Substitutions in a nanobody against an slr1659 superfamily regulator

The target was an slr1659 superfamily regulator from Nannocystis sp., possibly a single domain of it.

Target sequence: MEVRETEAVVRFSPETATVYFSGALRLANVKAYDNVAKLLHAAAAQVGEQPLVLDFKELKFLNSSGITALSLFVVGARKAGKPQLKLVGSKATAWQQKSLANFQMLWKEVPLVIE

Starting nanobody, numbered sequentially along the chain: QVQLQESGGGSVQAGGSLTLSCAASGYGFNRLVMGWFRQAPGKENEGVAAIIVYGGVTTYADSVKGRFTISRDNAKDTVYLRMNSLKPEDTAIYYCASLAADRRTDPVEMYWGQGTQVTVSS

This is the structural model for those sequences.
């Protein structure tokens, strides 16, 4: 499963139970992220009892609407009790190093690995 | 710049109620998430409740579910925490927090209030 935008790709790999984000996500509003949200929900349904990994290591930029869309997905998964989530980021990307503090409202209980 | 001003803290007996409020200010910002954290003496900062502004979706710490309610007044850019059935374990400094973006440049930052003390005595 894949969502291609002008500057970004979001792709789910069933083999690794991972959604890979790459490029720059700058969509105009939260509703514009509907296809990304659909991919995330479909990936969540496919992984069953495995943790779903969200891999941001190749994502150079994520705008405020994208952060909101991801926040809605994370809270939804937490409320449903499934899937378990794991977030992976990169030390090389400044917005991601900052995101731990910015996301601690929603993601303190979700594992975050910065590589 | 974003500024957060808490009010409503104080002392109550166990079983009592308090409502905290947090007024946010700052031109040219979109609020993404608003919420409350608390820190009791000798404990780590704990997320208590949050509301995602888009759609009004709420989340709570397990320790406060069913007792605390977060809400937001969009017109006043104010978030509230209604705390019922308070217990001595709820004693802490409560901090308002906001994840907000500058509309022009879209950097997302976390902003914190100064905190308000809640003390629950048995």
């Amino acid at each position: 499963m894949e969502v291609r935008e002008t500057e970004a790709v979001v792709r789910f790999s069933p083999e690794t139970a991972t959604v890979y984000f790459s490029g720059a996500l700058r969509l105009a509003n939260v509703k514009a992220y509907d296809n990304v949200a659909k991919l995330l929900h479909a990936a969540a349904a496919q992984v069953g009892e495995q943790p779903l990994v969200l891999d941001f290591k190749e994502l150079k930029f994520l705008n405020s609407s994208g952060i909101t869309a991801l926040s809605l997905f994370v809270v939804g998964a937490r409320k449903a009790g499934k899937p378990q989530l794991k977030l992976v980021g990169s030390k090389a990307t400044a917005w991601q190093q900052k995101s731990l503090a910015n996301f601690q409202m929603l993601w303190k209980e979700v594992p975050l690995v910065i590589e | 710049q974003v500024q957060l001003q808490e009010s409503g803290g104080g002392s109550v007996q166990a079983g009592g109620s308090l409502t905290l409020s947090c007024a946010a200010s700052g031109y040219g910002f979109n609020r993404l998430v608003m919420g409350w954290f608390r820190q009791a003496p000798g404990k780590e900062n704990e997320g208590v409740a949050a509301i995602i502004v888009y759609g009004g979706v709420t989340t709570y710490a397990d320790s406060v579910k069913g007792r605390f309610t977060i809400s937001r007044d969009n017109a006043k850019d104010t978030v509230y925490l209604r705390m019922n059935s308070l217990k001595p374990e709820d004693t802490a400094i409560y901090y308002c927090a906001s994840l907000a973006a500058d509309r022009r440049t879209d950097p997302v930052e976390m902003y914190w209030g100064q905190g308000t003390q809640v003390t629950v005595s048995s």

All structures and outcomes here were computed, with effects judged by comparing predicted interfaces, and none was measured.

The first variant carried I52E, in the binder's CDR2, where isoleucine lay against target S71, L72 and V75. Predicted binding fell far below that of the starting design. No reliable pose emerged, probably because a carboxylate is costly to bury against leucine and valine.

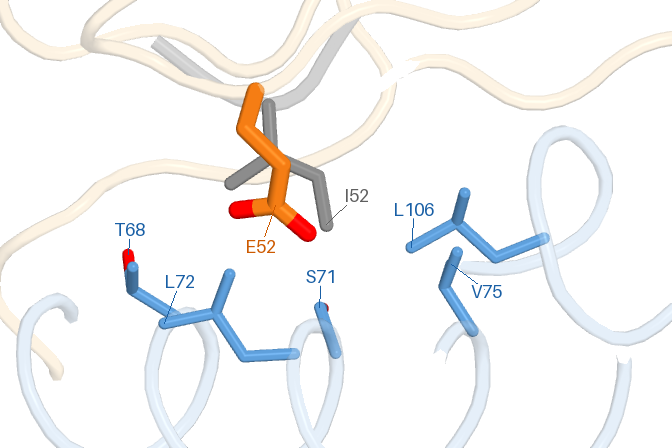
I52E near target S71, L72 and V75, with the old side chain gray, the new one orange and target residues blue. Throughout, dashed lines are the polar contacts of just the one model drawn; a bond that most other predictions lack is treated as absent in the text.

The next combined Y54V, L99Q, D102N and M110F. Binder Y54 had rested on target V30, T68 and L72, while in CDR3, L99 met target N102, M110 met N102 and M105, and D102 had no steady partner. The prediction was for much reduced binding. The complex could not be modelled confidently, and no single substitution could be blamed.

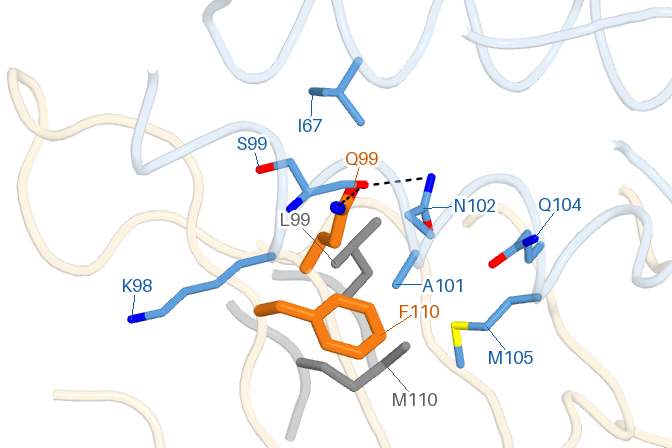
L99Q and M110F near target K98, N102 and M105.

V33S, V57D, V108Y and M110F came together. Binder V33 had grazed target L106, V57 covered L72 and V75, V108 sat on S64 and I67, and M110 on N102 and M105. The set made predicted binding weaker. The pose shifted, with the new aromatics reaching target S99 and F103, while D57 barely touched the target and binder D62 approached the like-charged target E109. Lost packing and repulsion may both have contributed.

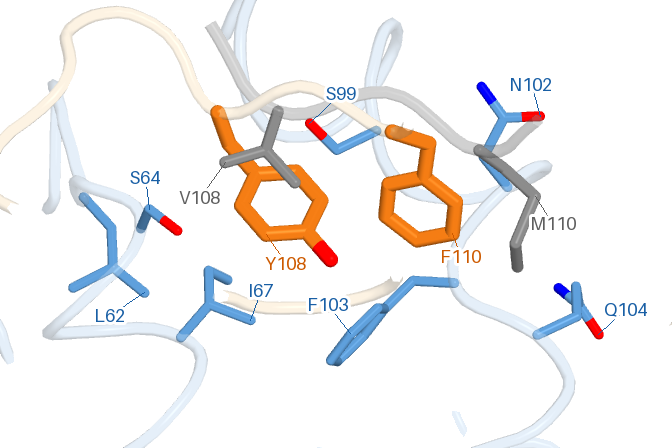
V108Y and M110F near target S64, I67, S99, N102 and F103.

S98D changed a CDR3 serine with no steady target contact. Predicted binding afterward was about the same, so the starting design stayed. The aspartate found no partner either, but the pose moved: binder D106 lost its hydrogen bonds to target S64, while binder D62 gained a salt bridge to target R78. Such gains and losses perhaps cancelled.

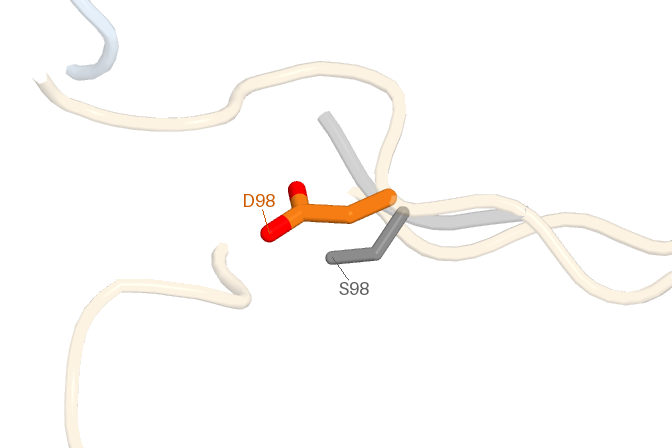
S98D, with the old binder laid onto the new pose and no target residue close enough to draw.

V57D was then tried alone, replacing the CDR2 valine on target L72 and V75. For predicted binding, it was harmful. The aspartate only brushed those residues and K79, and binder D106 loosened its hold on target S64. Even with a lysine nearby, this spot seemed to need a nonpolar side chain.

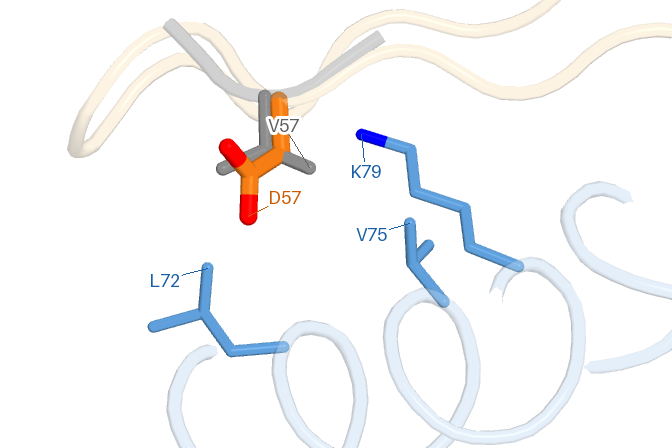
V57D near target L72, V75 and K79.

Another variant carried Y54L, S98G, L99F and D106E. Binder Y54 had covered target V30, T68 and L72, S98 had no steady contact, L99 met N102, and D106 hydrogen-bonded to the side chain and backbone of S64. Its modelled grip loosened greatly. With no dependable pose, the cause stayed unresolved.

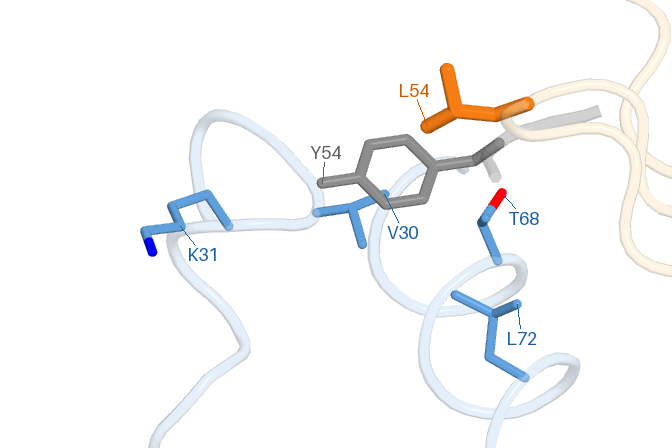
Y54L near target V30, T68 and L72.

F29Y added a hydroxyl to a CDR1 phenylalanine that made no steady target contact. The result was a large predicted gain, making this the best design so far. The tyrosine made no steady contact either; elsewhere, binder A50 picked up target W107 and binder L99 left target N102. These contacts did not explain the size of the gain, though an effect on loop shape was possible.

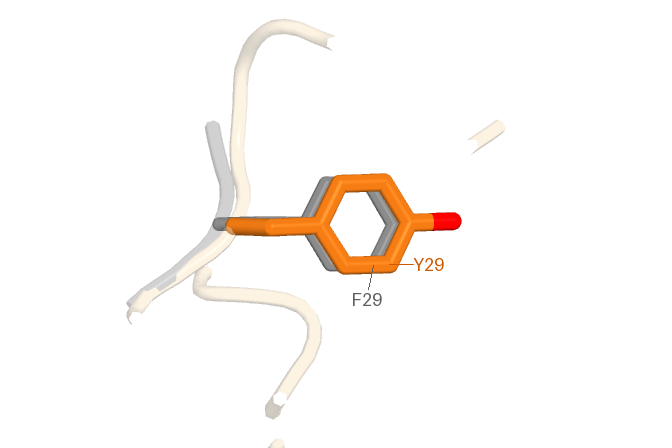
F29Y, with no target residue close enough to draw.

On that F29Y background, Y54V replaced the CDR2 tyrosine now lying on target V30 and L72. The prediction was reduced binding. Valine touched V30 and T68 but missed L72, suggesting that it was too short to span the surface the ring had covered.

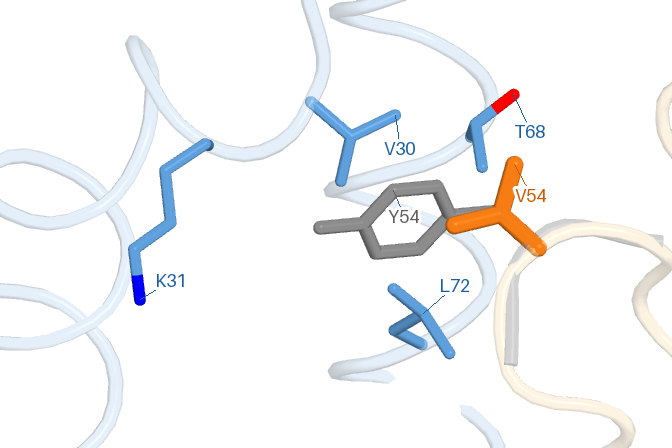
Y54V near target V30, T68 and L72.

L32F, Y54E, V57I and T59V were tried together. Binder L32 had contacted target S64 and I67, Y54 lay on V30 and L72, V57 on L72 and V75, and T59 on V75 and W107. They made predicted binding far weaker, leaving no trustworthy pose. A charge on the nonpolar V30 and L72 surface was one plausible cause among several.

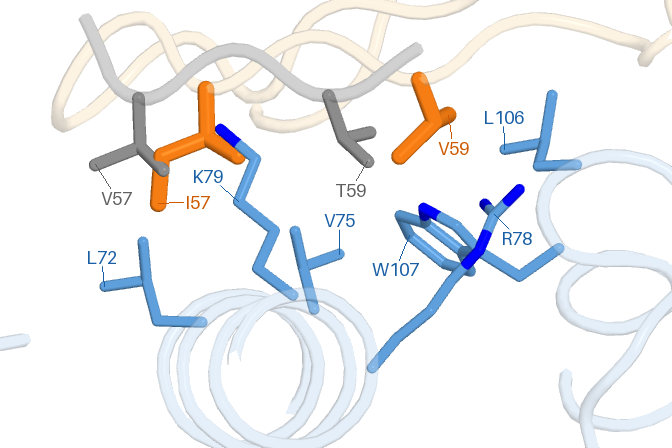
T59V and V57I near target L72, V75, R78 and W107.

Next came L32H, Y54M, D106S and V108N. Binder L32 and V108 had shared target S64 and I67, Y54 covered V30 and L72, and D106 lay against N63 and hydrogen-bonded to S64. Predicted binding afterward was much weaker. No convincing pose was found; making both partners of target I67 polar may have hurt, but that was not isolated.

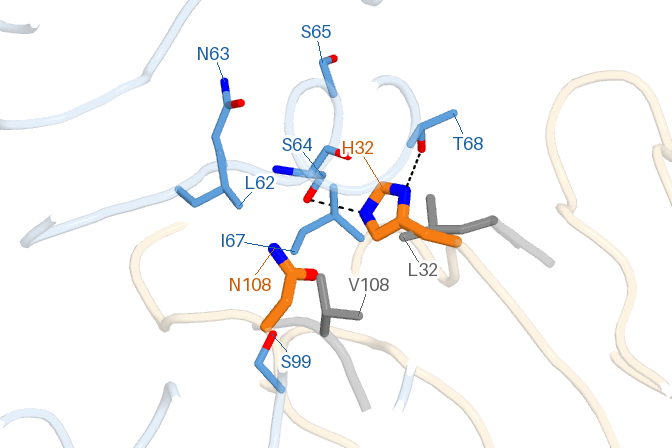
V108N and L32H near target N63, S64 and I67.

D106Y alone replaced the CDR3 aspartate that lay against target N63 and hydrogen-bonded to S64. For predicted binding, it was very harmful. The tyrosine settled on target F61 instead, and binder A50 and T59 left target W107, although binder E44 gained a salt bridge to target K108. The bulky ring probably could not fit where the short carboxylate had gripped the start of the helix.

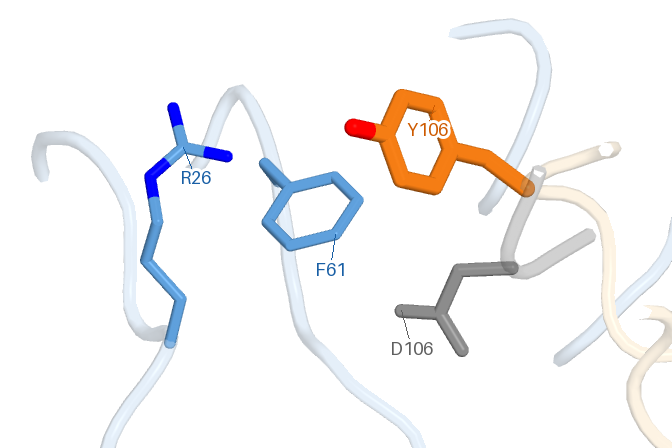
D106Y near target R26 and F61, with the old binder laid onto the new pose.

L32S, V57I, T58R and D106L followed. Binder L32 had sat on target S64 and I67, V57 on L72 and V75, and D106 at N63 and S64, while T58 made a backbone hydrogen bond to K79. The modelled grip loosened sharply. Binder S32 formed hydrogen bonds to target S64 and T68, but I57 lost V75, and R58 and L106 only skimmed the target. The new bonds apparently could not repay those losses.

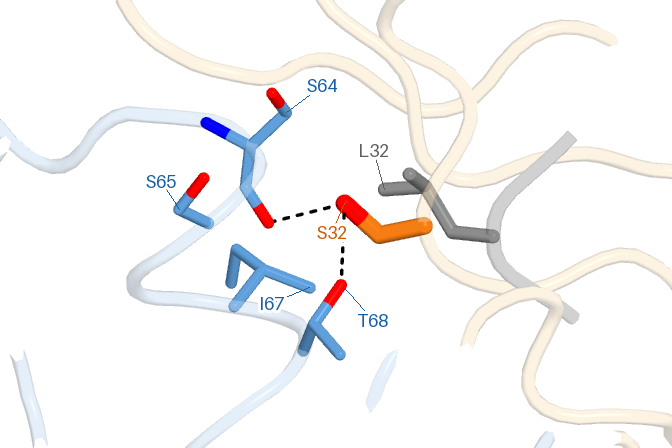
L32S near target S64, I67 and T68.

Another set was I52L, Y54I, L99F and V108T. Binder I52 had met target S71, L72 and V75, Y54 met V30 and L72, L99 met L106, and V108 met S64 and I67. The result was a large predicted loss against the best design so far. Binder L52 lost target V75, I54 held only T68, F99 moved to N102, and T108 hardly reached I67. Thinner packing at several sites was the likely reason.

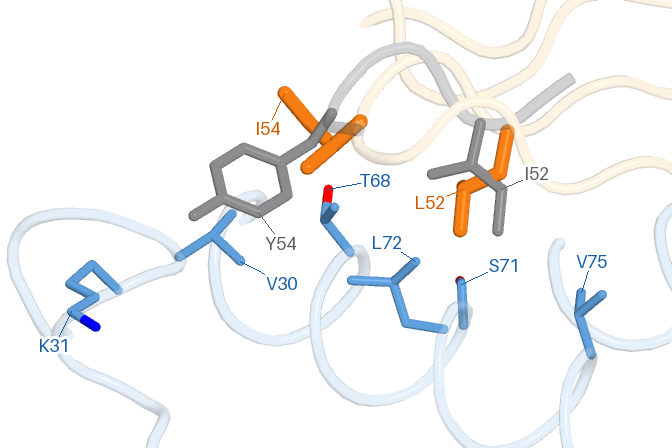
I52L and Y54I near target V30, T68, L72 and V75.

L32F alone enlarged the CDR1 leucine on target S64 and I67. The prediction was greatly reduced binding. Phenylalanine kept S64 but lost I67, and binder D106 lost its hydrogen bonds to S64. The ring probably fitted poorly in a corner shared with CDR3.

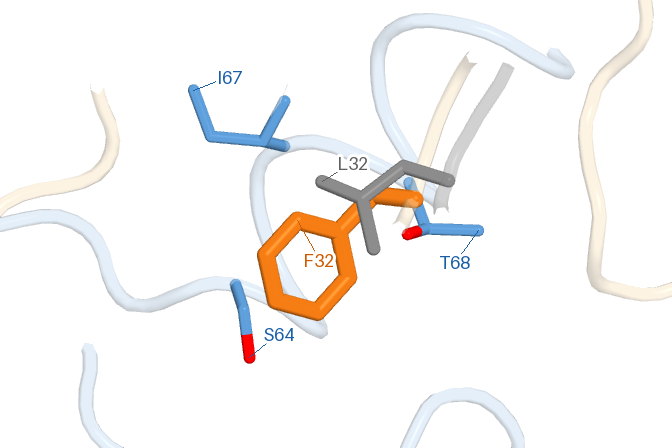
L32F near target S64, I67 and T68.

M110K replaced the CDR3 methionine then lying on target N102 and L106. It made predicted binding stronger and was carried forward. Lysine lay along N102 and M105, while binder I52 and T59 gained target L106 and contacts with target W107 were lost. No new salt bridge appeared, so the benefit may have come from repacking, with the lysine's hydrocarbon stem still serving as a contact surface.

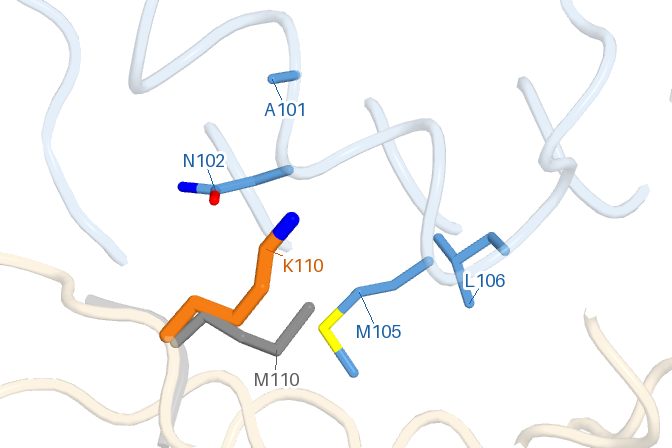
M110K near target N102, M105 and L106.

With F29Y and M110K in place, T59Q changed the CDR2 threonine that touched target V75 and L106 and hydrogen-bonded to R78. Predicted binding afterward was weaker. Glutamine touched V75 and R78 but lost L106 and the hydrogen bond, and binder K110 left target M105. The compact threonine seemed to fit this site better.

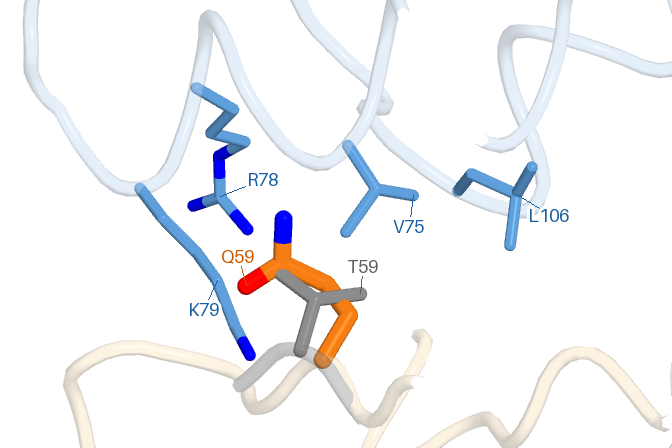
T59Q near target V75, R78 and L106.

R31P, V33I, E109V and K110M were combined. Binder R31 had no steady contact, V33 sat on target L106, E109 formed a salt bridge with K98, and K110 lay on N102 and M105. For predicted binding, the set was harmful. Binder I33 kept target L106, but V109 had no partner and M110 held only N102. Losing the salt bridge and undoing the earlier lysine gain were both plausible causes.

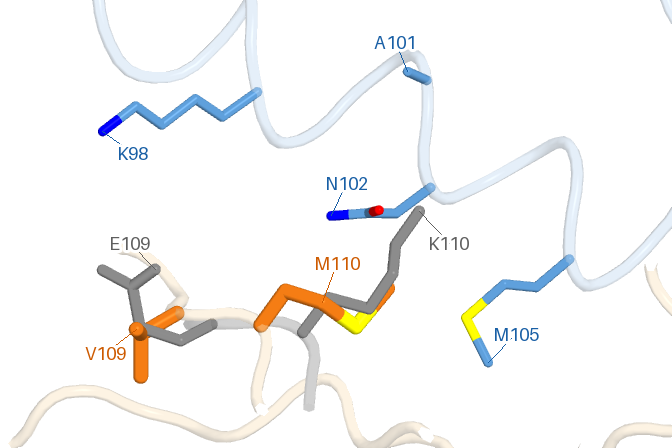
K110M and E109V near target K98, N102 and M105.

Then came G35V, A50L, Y54S and V57I. Binder G35 had grazed target M105, A50 grazed M105 and L106, Y54 covered V30, T68 and L72, and V57 met L72. The modelled grip loosened greatly, and no pose was reliable. Crowding at the two small residues, or removal of the tyrosine ring, could have been responsible.

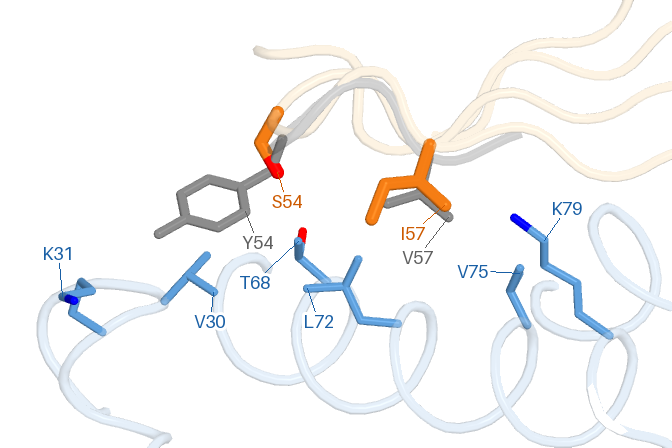
Y54S and V57I near target V30, L72 and V75, with the variant laid onto the earlier design's pose.

V33I, I52V, A100S and P107Q were tried as a group. Binder V33 had touched target L106, and I52 touched S71, L72, V75 and L106, while A100 and P107 had no steady contacts. The result was a predicted gain, and all four were kept. Binder I33 added target M105, V52 retained L72 and L106, and V57 regained V75, though T59 lost its hydrogen bond to R78. S100 and Q107 stayed without steady partners. Better nonpolar packing may have helped, but no substitution could be credited alone, and V33I had also appeared in a weaker variant.

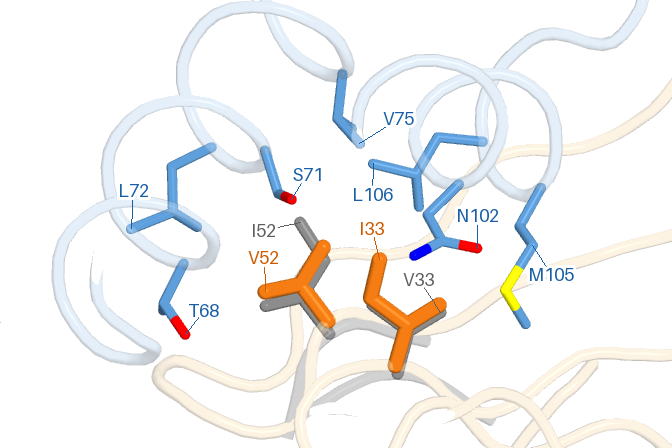
I52V and V33I near target L72, V75, M105 and L106.

That variant was the best overall, carrying F29Y, V33I, I52V, A100S, P107Q and M110K. Its interface was confidently modelled, and its predicted binding was far stronger than at the start.

Final sequence: QVQLQESGGGSVQAGGSLTLSCAASGYGYNRLIMGWFRQAPGKENEGVAAIVVYGGVTTYADSVKGRFTISRDNAKDTVYLRMNSLKPEDTAIYYCASLSADRRTDQVEKYWGQGTQVTVSS

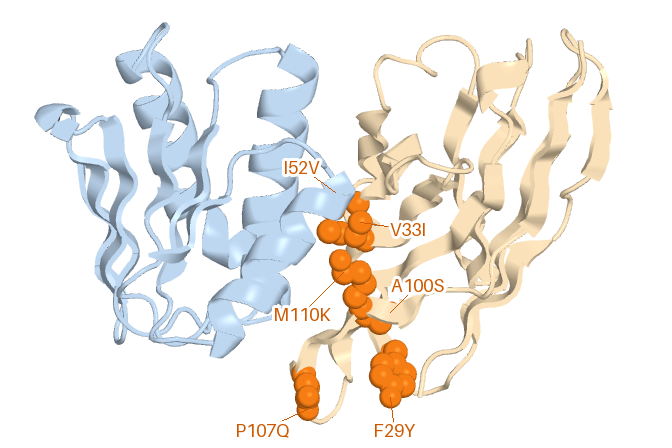
The final complex, with the target pale blue, the binder pale orange and the side chains that differ from the start as orange spheres.

Against this target, the predictions favored close nonpolar packing on its helices. Target V30, T68, L72 and V75 were best covered by tyrosine at binder position 54, isoleucine or valine at 52, valine at 57 and threonine at 59, with the backbone of binder T58 bonding to target K79. Target M105 and L106 were met by binder I33, F37, A50, L99 and the lysine at 110, which outdid methionine. Around target S64 and I67, the favored arrangement was binder L32 and V108 beside a hydrogen-bonding D106, while binder E109 paired with target K98. Tyrosine was favored at binder 29 despite making no steady contact. The clearest things to avoid in the binder were acidic residues at 52 or 57, bulky rings at 32 or 106, shrinking 54 to valine and lengthening 59 to glutamine.